# Antibody Fv variants against a phage transcriptional regulator from Enterobacterales

Target sequence: MTYDAKSIRILREDEIKQFDWHWAEELAHEHILPLDWVKRGFEASRRLGIEPEFFVNKYILKQDLPKNDEFEQVFIEVLKEDRKKSQNTL

Starting Fv, with the heavy chain (HC) and light chain (LC) each numbered sequentially: VH: EVQLVQSGAEVKKPGASVKVSCKASGYTFTKYPMHWVRQAPGQGLEWIGYIHIKRGTTTYRRKFQGRVTMTADTSTSTVYMELSSLRSEDTAVYYCARFADGIGALGYWGQGTLVTVSS VL: DVQVTQSPSSLSASVGDRVTITCRSSQSRYDLNDPASISWYLHKPGKAPQLLIYEDSNRASGVPDRFSGSGSGTDFTLTISSLQPEDFATYYCQQIEPGSLTFGQGTKVEIK

Backbone model:
Amino acid sequence: MTYDAKSIRILREDEIKQFDWHWAEELAHEHILPLDWVKRGFEASRRLGIEPEFFVNKYILKQDLPKNDEFEQVFIEVLKEDRKKSQNTL
Amino acid sequence: EVQLVQSGAEVKKPGASVKVSCKASGYTFTKYPMHWVRQAPGQGLEWIGYIHIKRGTTTYRRKFQGRVTMTADTSTSTVYMELSSLRSEDTAVYYCARFADGIGALGYWGQGTLVTVSS
Amino acid sequence: DVQVTQSPSSLSASVGDRVTITCRSSQSRYDLNDPASISWYLHKPGKAPQLLIYEDSNRASGVPDRFSGSGSGTDFTLTISSLQPEDFATYYCQQIEPGSLTFGQGTKVEIK
């Protein structure tokens, strides 16, 4: 099962407003991951307006996918934000 | 209310196997993985591994690989942990545990099962 | 077989004392690929462990305000601001890293 990173889906405005944070919790429990880190990967996806499936397949499932420079830059930025700001993002 | 109720204490001889049960209630059994943790006398807590009940997959810490088996029975909402080729250093209290809702940490614990391995 | 280093192994304290316990994680929560986070547990003989702090600094439901967690990068601290009689116990940090949980060796807090 290989995710196609050549066609990362762009989210609609309603999808960004109704972002699926429940899935982040499930992934953290399923894969034994820090929930905050998973949420920050989802937040990076939300800020770019792209589907979180890219983050999930490349970073959680460790698929050998092409680097996406724009995503990685945003993810690094989100990871460095203060913990108290993460509550304001949600 | 989430509850994890474990089977009673066991006394075993070296080389035997033990199977500890953990009956879950108060939540959708298949929704959450179940973890196992032990504590030997005078020692700290030690994570053994977990079972993903919905997928039926397991992950074990390397030192237990080959000796531990975790299974689940969805009809009784019960997880089992079997440890084989028992040694005296396997004497411990064994706990089942689950992540708390919306939290990346073990918030629900069974009462513990003492397994004693002695000659 | 990643280790989490907890210190001290034991300490003696009186009711009302401030107690500080440290935990060093092998990985940073800021790591892009291999993140980690720290939780803290209280454990008394004959009882199940109790979650105190999750994801570095968040107090679990029902945990008194005297317990706080802090830290960044790889160094984490549990602080008990004013030790109470019920706080004499063994405290464990626990690291979550991808696919694995690792407990520190524990810190026994004893009455002086």

However plausible, all structures and binding effects reported here were computed, not measured.

## HC I103N, LC L32I and LC S37Y

Versus the starting design, the mutant with HC I103N, LC L32I and LC S37Y was predicted to bind better, and it became the running best. In CDR-L1, LC S37 had met only target P34. The tyrosine also lay against target D36 and W37 and hydrogen-bonded to D36. LC I32 retained the leucine's contacts with target Y59, E72 and F75, but not I76. In CDR-H3, HC I103N gave up a backbone hydrogen bond to target H29. The tyrosine's broad ring and polar tip offered a plausible explanation, although no substitution was tested alone.

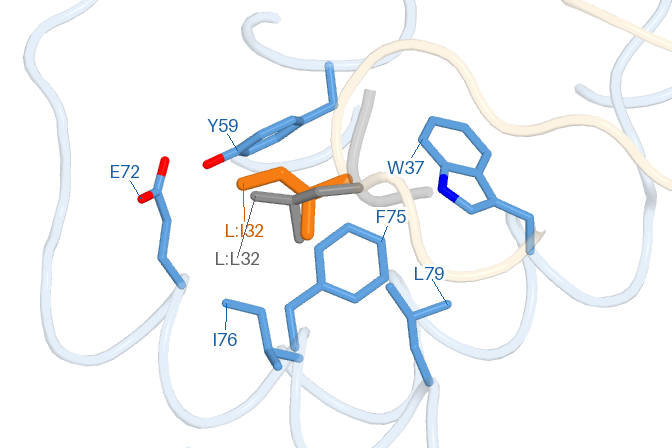
LC L32I, with the old side chain in gray, the new one in orange and target residues, including Y59, E72, F75 and I76, in blue. The close-ups each come from a single predicted structure, whose polar contacts are dashed; the text follows the consensus of the predictions, so the two can differ.

## HC Y32V

All told, the HC Y32V mutant bound about as well as the running best in the predictions, and it was not kept. The CDR-H1 tyrosine had rested against target H29, which valine only grazed. HC N103 gained a backbone hydrogen bond to that histidine, while HC D101 approached the like-charged target E25. The aromatic ring therefore appeared dispensable.

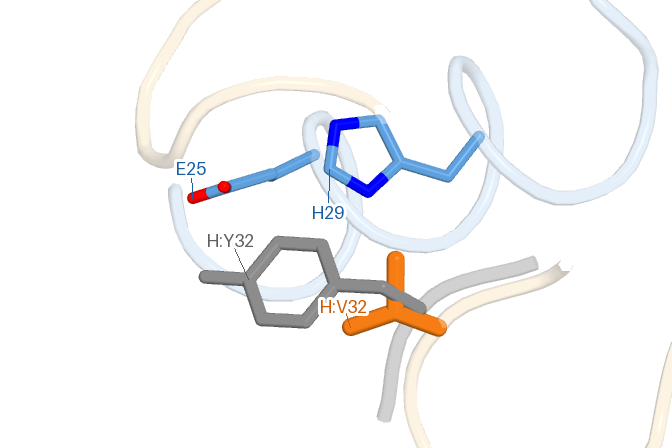
HC Y32V with target E25 and H29.

## LC I32W, LC Y37V and LC E97M

Once LC I32W, Y37V and E97M were in the sequence, predicted affinity was far lower than for the running best. LC W32 added contact with target I76 and a backbone hydrogen bond to target W37. LC V37, however, reached only target P34, losing D36 and W37, and the salt bridge from LC R29 to target D36 disappeared. LC position 97, in CDR-L3, remained marginal. The losses around target D36 may have outweighed the gains, though the tryptophan's bulk could also have contributed.

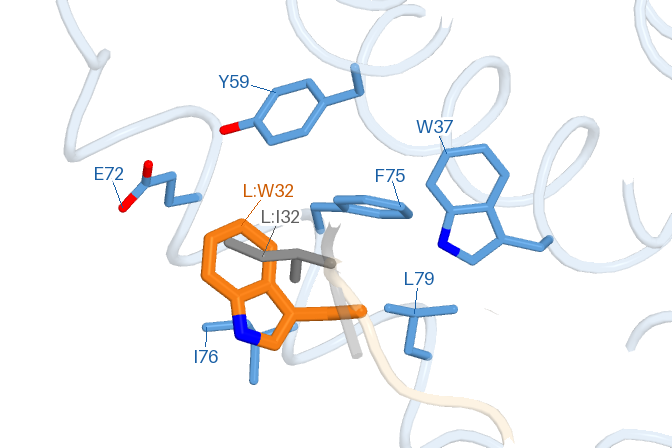
LC I32W among target W37, Y59, E72, F75, I76 and L79.

## LC Y30F, LC I96L and LC S100T

Due to LC Y30F, I96L and S100T together, the modelled interaction was weaker than that of the running best. LC F30 preserved the tyrosine's contacts with target L79 and K80. In CDR-L3, LC L96 held target I32 and P34 but lost L33, and LC T100 lost the serine's glancing contact with target I32. HC contacts also rearranged, with HC Y50 losing its hydrogen bond to the target E30 backbone. Altered side-chain branching in CDR-L3 may have spoiled the fit.

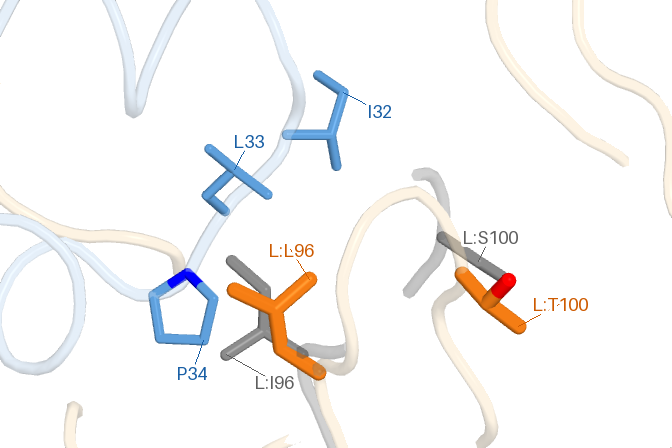
LC I96L and LC S100T with target I32, L33 and P34.

## LC I32K

LC I32K was evaluated against the running best, and the prediction was strongly unfavorable. The isoleucine had nestled against target Y59, E72 and F75. The mutant could not be placed reliably on the target, so its contacts were unknown. The cost of burying a charge beside aromatic rings was a possible cause, despite the nearby glutamate.

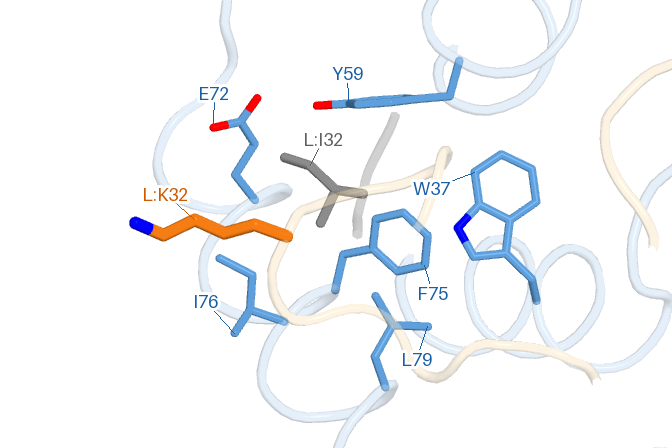
LC I32K laid onto the earlier design's pose, with target residues including Y59, E72 and F75.

## HC A100Q

The substitution under evaluation was HC A100Q, and the result was a looser predicted binder than the running best. The CDR-H3 alanine had only brushed target H29, and glutamine made no persistent contact. So small a difference did not explain the outcome, although a longer polar side chain might have disturbed the loop.

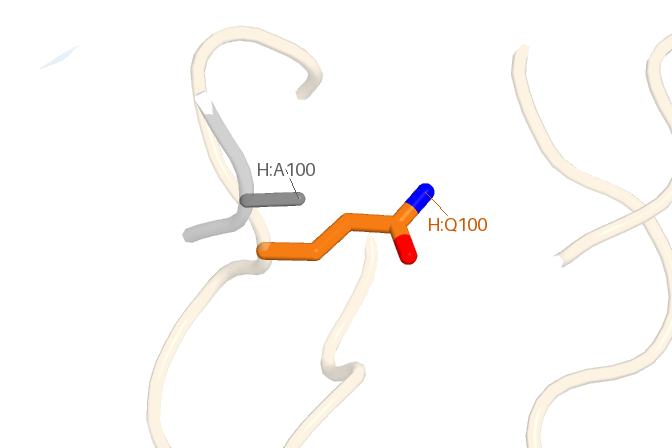
HC A100Q, with no target residue near enough to be drawn.

## LC I32N

Versus the running best, LC I32N was predicted to bind far worse. Asparagine maintained none of the isoleucine's contacts with target Y59, E72 and F75, and the Fv shifted on the target. LC R29 lost its salt bridge to target D36, and HC contacts around target E30 and I32 were reshuffled. Together with the lysine result, this suggested that the site disfavored strongly polar side chains, charged or not.

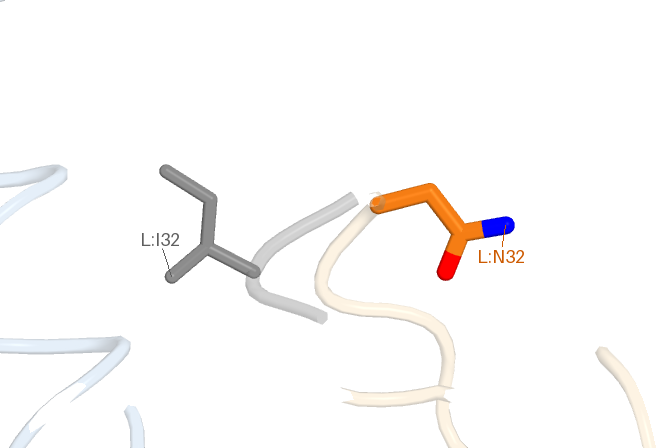
LC I32N, with the old binder laid onto the new pose and no target residue close enough to show.

## HC Y50P, LC P35I and LC E55D

All told, the mutant with HC Y50P, LC P35I and LC E55D was computed to bind more weakly than the running best. In CDR-H2, HC P50 still touched target I32 but could not replace the tyrosine's hydrogen bond to the target E30 backbone. LC I35 lost the proline's contacts with target P34 and W37. In CDR-L2, the shorter LC D55 lost its packing and hydrogen bond with target D36 while staying near that negative charge. Any of these losses could have contributed.

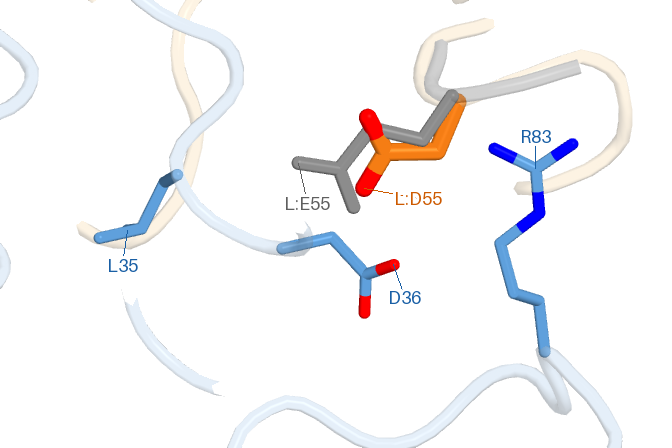
LC E55D with target L35, D36 and R83.

## LC N33L

Once LC N33L was in place, computed affinity fell far below that of the running best. The asparagine's backbone hydrogen bond to target K62 was lost, and leucine merely skimmed target W37 and Y59. LC R29, D31 and I32 also lost their respective links to target D36, W37 and E72. This spread suggested that the asparagine helped to hold CDR-L1 in shape.

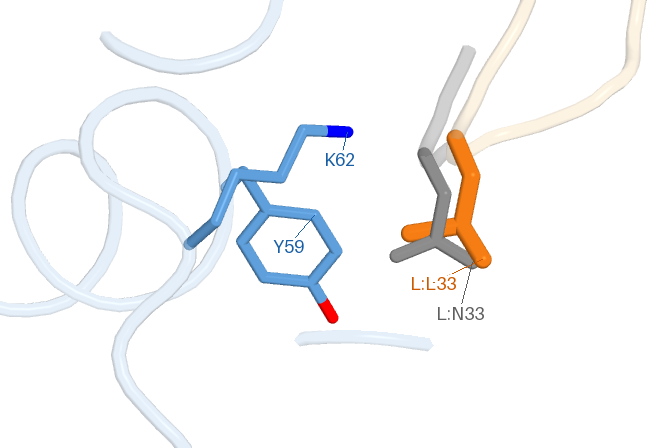
LC N33L with target Y59 and K62.

## HC G104S

Due to HC G104S, the predicted interaction was reinforced, and this mutant became the running best. The CDR-H3 glycine had made no lasting contact, whereas serine hydrogen-bonded to the backbone of target L33 and L35 and sat against P34. HC N103 also gained a backbone hydrogen bond to target H29. A small hydroxyl-bearing side chain seemed well suited to the backbone groups accessible along this stretch.

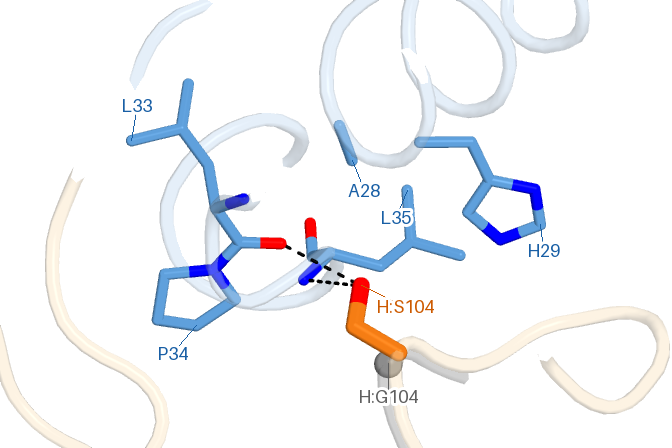
HC G104S with target A28, H29, L33, P34 and L35.

## HC F99Y, LC D56L and LC G99A

The combination of HC F99Y, LC D56L and LC G99A was assessed against the new running best, and the computed verdict was strongly unfavorable. HC Y99 met target H29 as phenylalanine had. In CDR-L2, leucine removed the salt bridge from LC D56 to target R83. LC G99 had paired backbone to backbone with target H31 and I32, but alanine kept only the bond to H31, perhaps because it restricted the loop's geometry. CDR-H3 backbone bonds to target E25 and H29 also disappeared. The individual effects could not be separated.

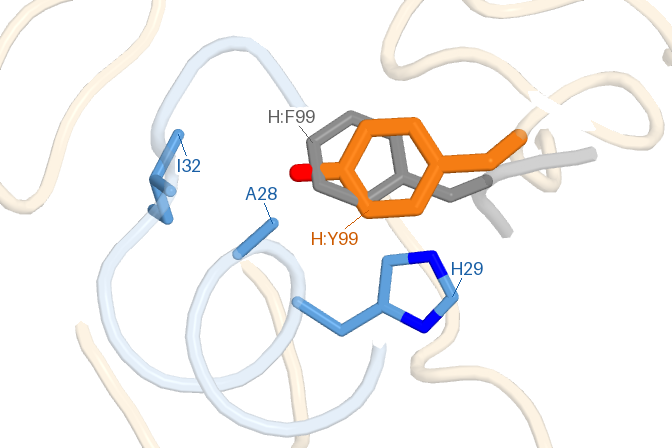
HC F99Y with target A28, H29 and I32.

## LC I32T, LC N33W and LC E55Q

Under evaluation were LC I32T, N33W and E55Q, which gave a far looser predicted binder than the running best. LC T32 kept target F75 and gained L79 and a backbone hydrogen bond to target W37, but ceded target Y59 and E72 to LC W33, which retained the backbone bond to target K62. LC Q55 removed a like-charge pairing with target D36, yet lost hydrogen bonds to that residue's backbone and to target Q87. Either those losses or the rearranged CDR-L1 contacts could have been responsible.

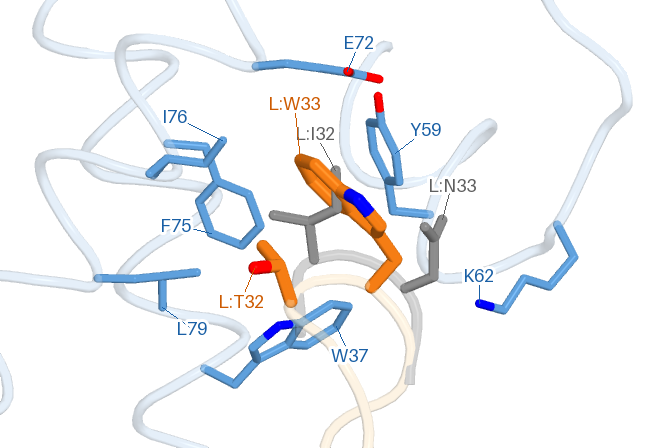
LC I32T and LC N33W with target residues including Y59, K62, E72, F75 and L79.

## LC I32A

Versus the running best, LC I32A was predicted to bind about equally well, and it was not adopted. Alanine kept target F75 but lost Y59 and E72. It formed a backbone hydrogen bond to target W37 as LC D31 lost its own, and LC N33 picked up target Y59. Avoiding polarity at LC position 32 thus appeared to matter more than filling the site.

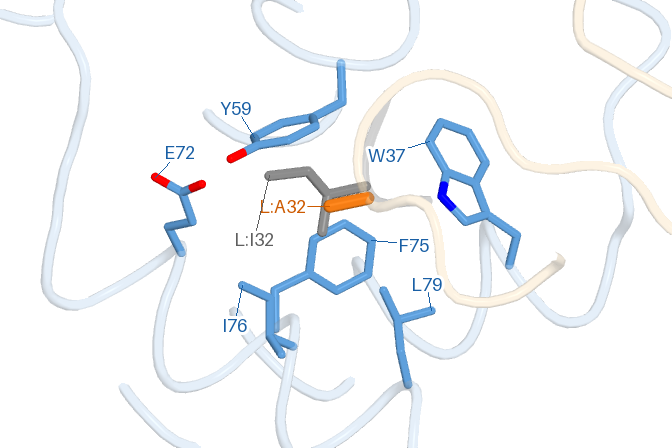
LC I32A with target residues including W37, Y59, E72 and F75.

## LC Y30P

All told, the LC Y30P mutant bound much like the running best in the modelling, and it was not carried forward. Proline gave up the tyrosine's contacts with target L79 and K80, while LC I32 gained target I76. The lost contacts were presumably either minor or offset by the new one.

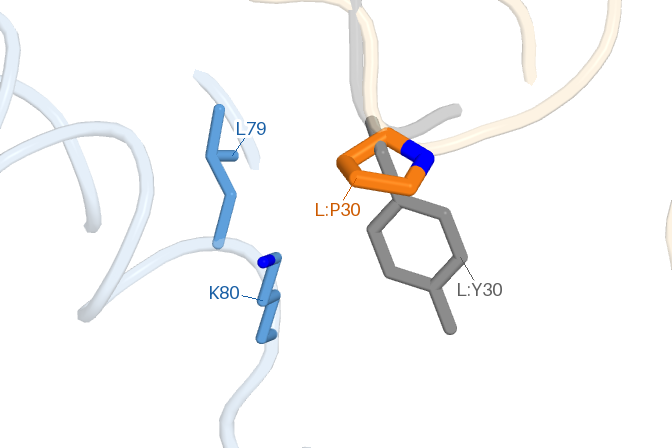
LC Y30P with target L79 and K80.

## HC D101R, HC N103W and LC L101A

Once HC D101R, HC N103W and LC L101A were introduced, expected affinity was far lower than for the running best. HC D101 had scarcely reached target E25, whereas arginine hydrogen-bonded to the target Q87 backbone. HC W103 exchanged a backbone bond to target H29 for packing against A28 and H29. The Fv shifted, and target I32 lost contact with LC position 101, HC H35 and HC W47. Disruption of this largely nonpolar cradle was a plausible cause, but so was the added bulk in CDR-H3.

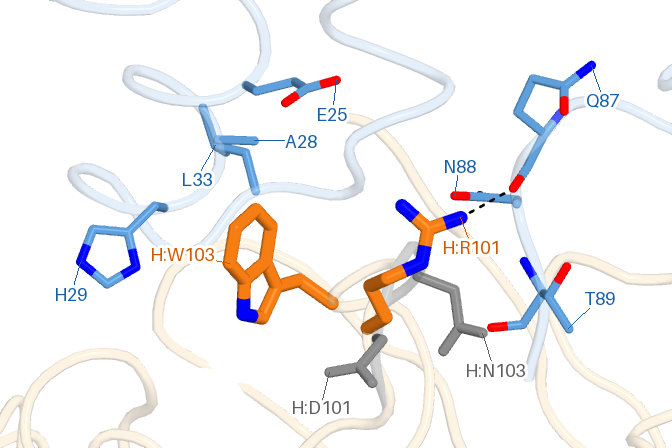
HC N103W and HC D101R, with the old binder laid onto the new pose and target residues including E25, A28, H29 and Q87.

## The design with HC I103N, HC G104S, LC L32I and LC S37Y

The best design overall carried these four substitutions and was predicted to bind far better than the start. Its interface was modelled with moderate confidence.

Final sequence: VH: EVQLVQSGAEVKKPGASVKVSCKASGYTFTKYPMHWVRQAPGQGLEWIGYIHIKRGTTTYRRKFQGRVTMTADTSTSTVYMELSSLRSEDTAVYYCARFADGNSALGYWGQGTLVTVSS VL: DVQVTQSPSSLSASVGDRVTITCRSSQSRYDINDPAYISWYLHKPGKAPQLLIYEDSNRASGVPDRFSGSGSGTDFTLTISSLQPEDFATYYCQQIEPGSLTFGQGTKVEIK

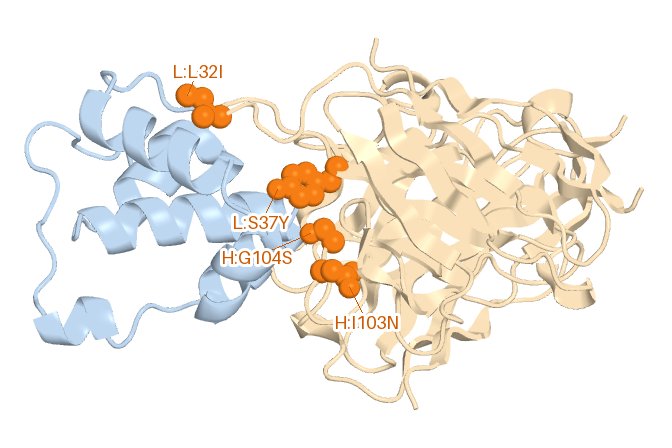
The final complex, with the target in pale blue, the binder in pale orange and side chains that differ from the start as orange spheres.

## What the predictions favored

The predictions favored close engagement of the target from H29 to W37. The clearest gain came from serine at HC position 104, a small polar side chain that bonded to the target backbone. Tyrosine at LC position 37 covered target P34, D36 and W37, although its support came only from combined substitutions. The same caveat applied to the nonpolar LC I96 and L101 around target I32, the backbone pairing of LC G99, the hydrogen bonds of HC Y50 and LC E55, and the acidic LC D56 opposite target R83.

In CDR-L1, the predictions preferred an aliphatic residue at LC position 32, where alanine served about as well as isoleucine, and asparagine at LC position 33. The rings of HC Y32 and LC Y30 were individually replaceable. The substitutions to avoid most clearly were lysine or asparagine at LC position 32 and leucine at LC position 33, followed by glutamine at HC position 100. Every mutant that introduced a tryptophan was predicted to bind far worse despite new contacts, though each carried other substitutions as well.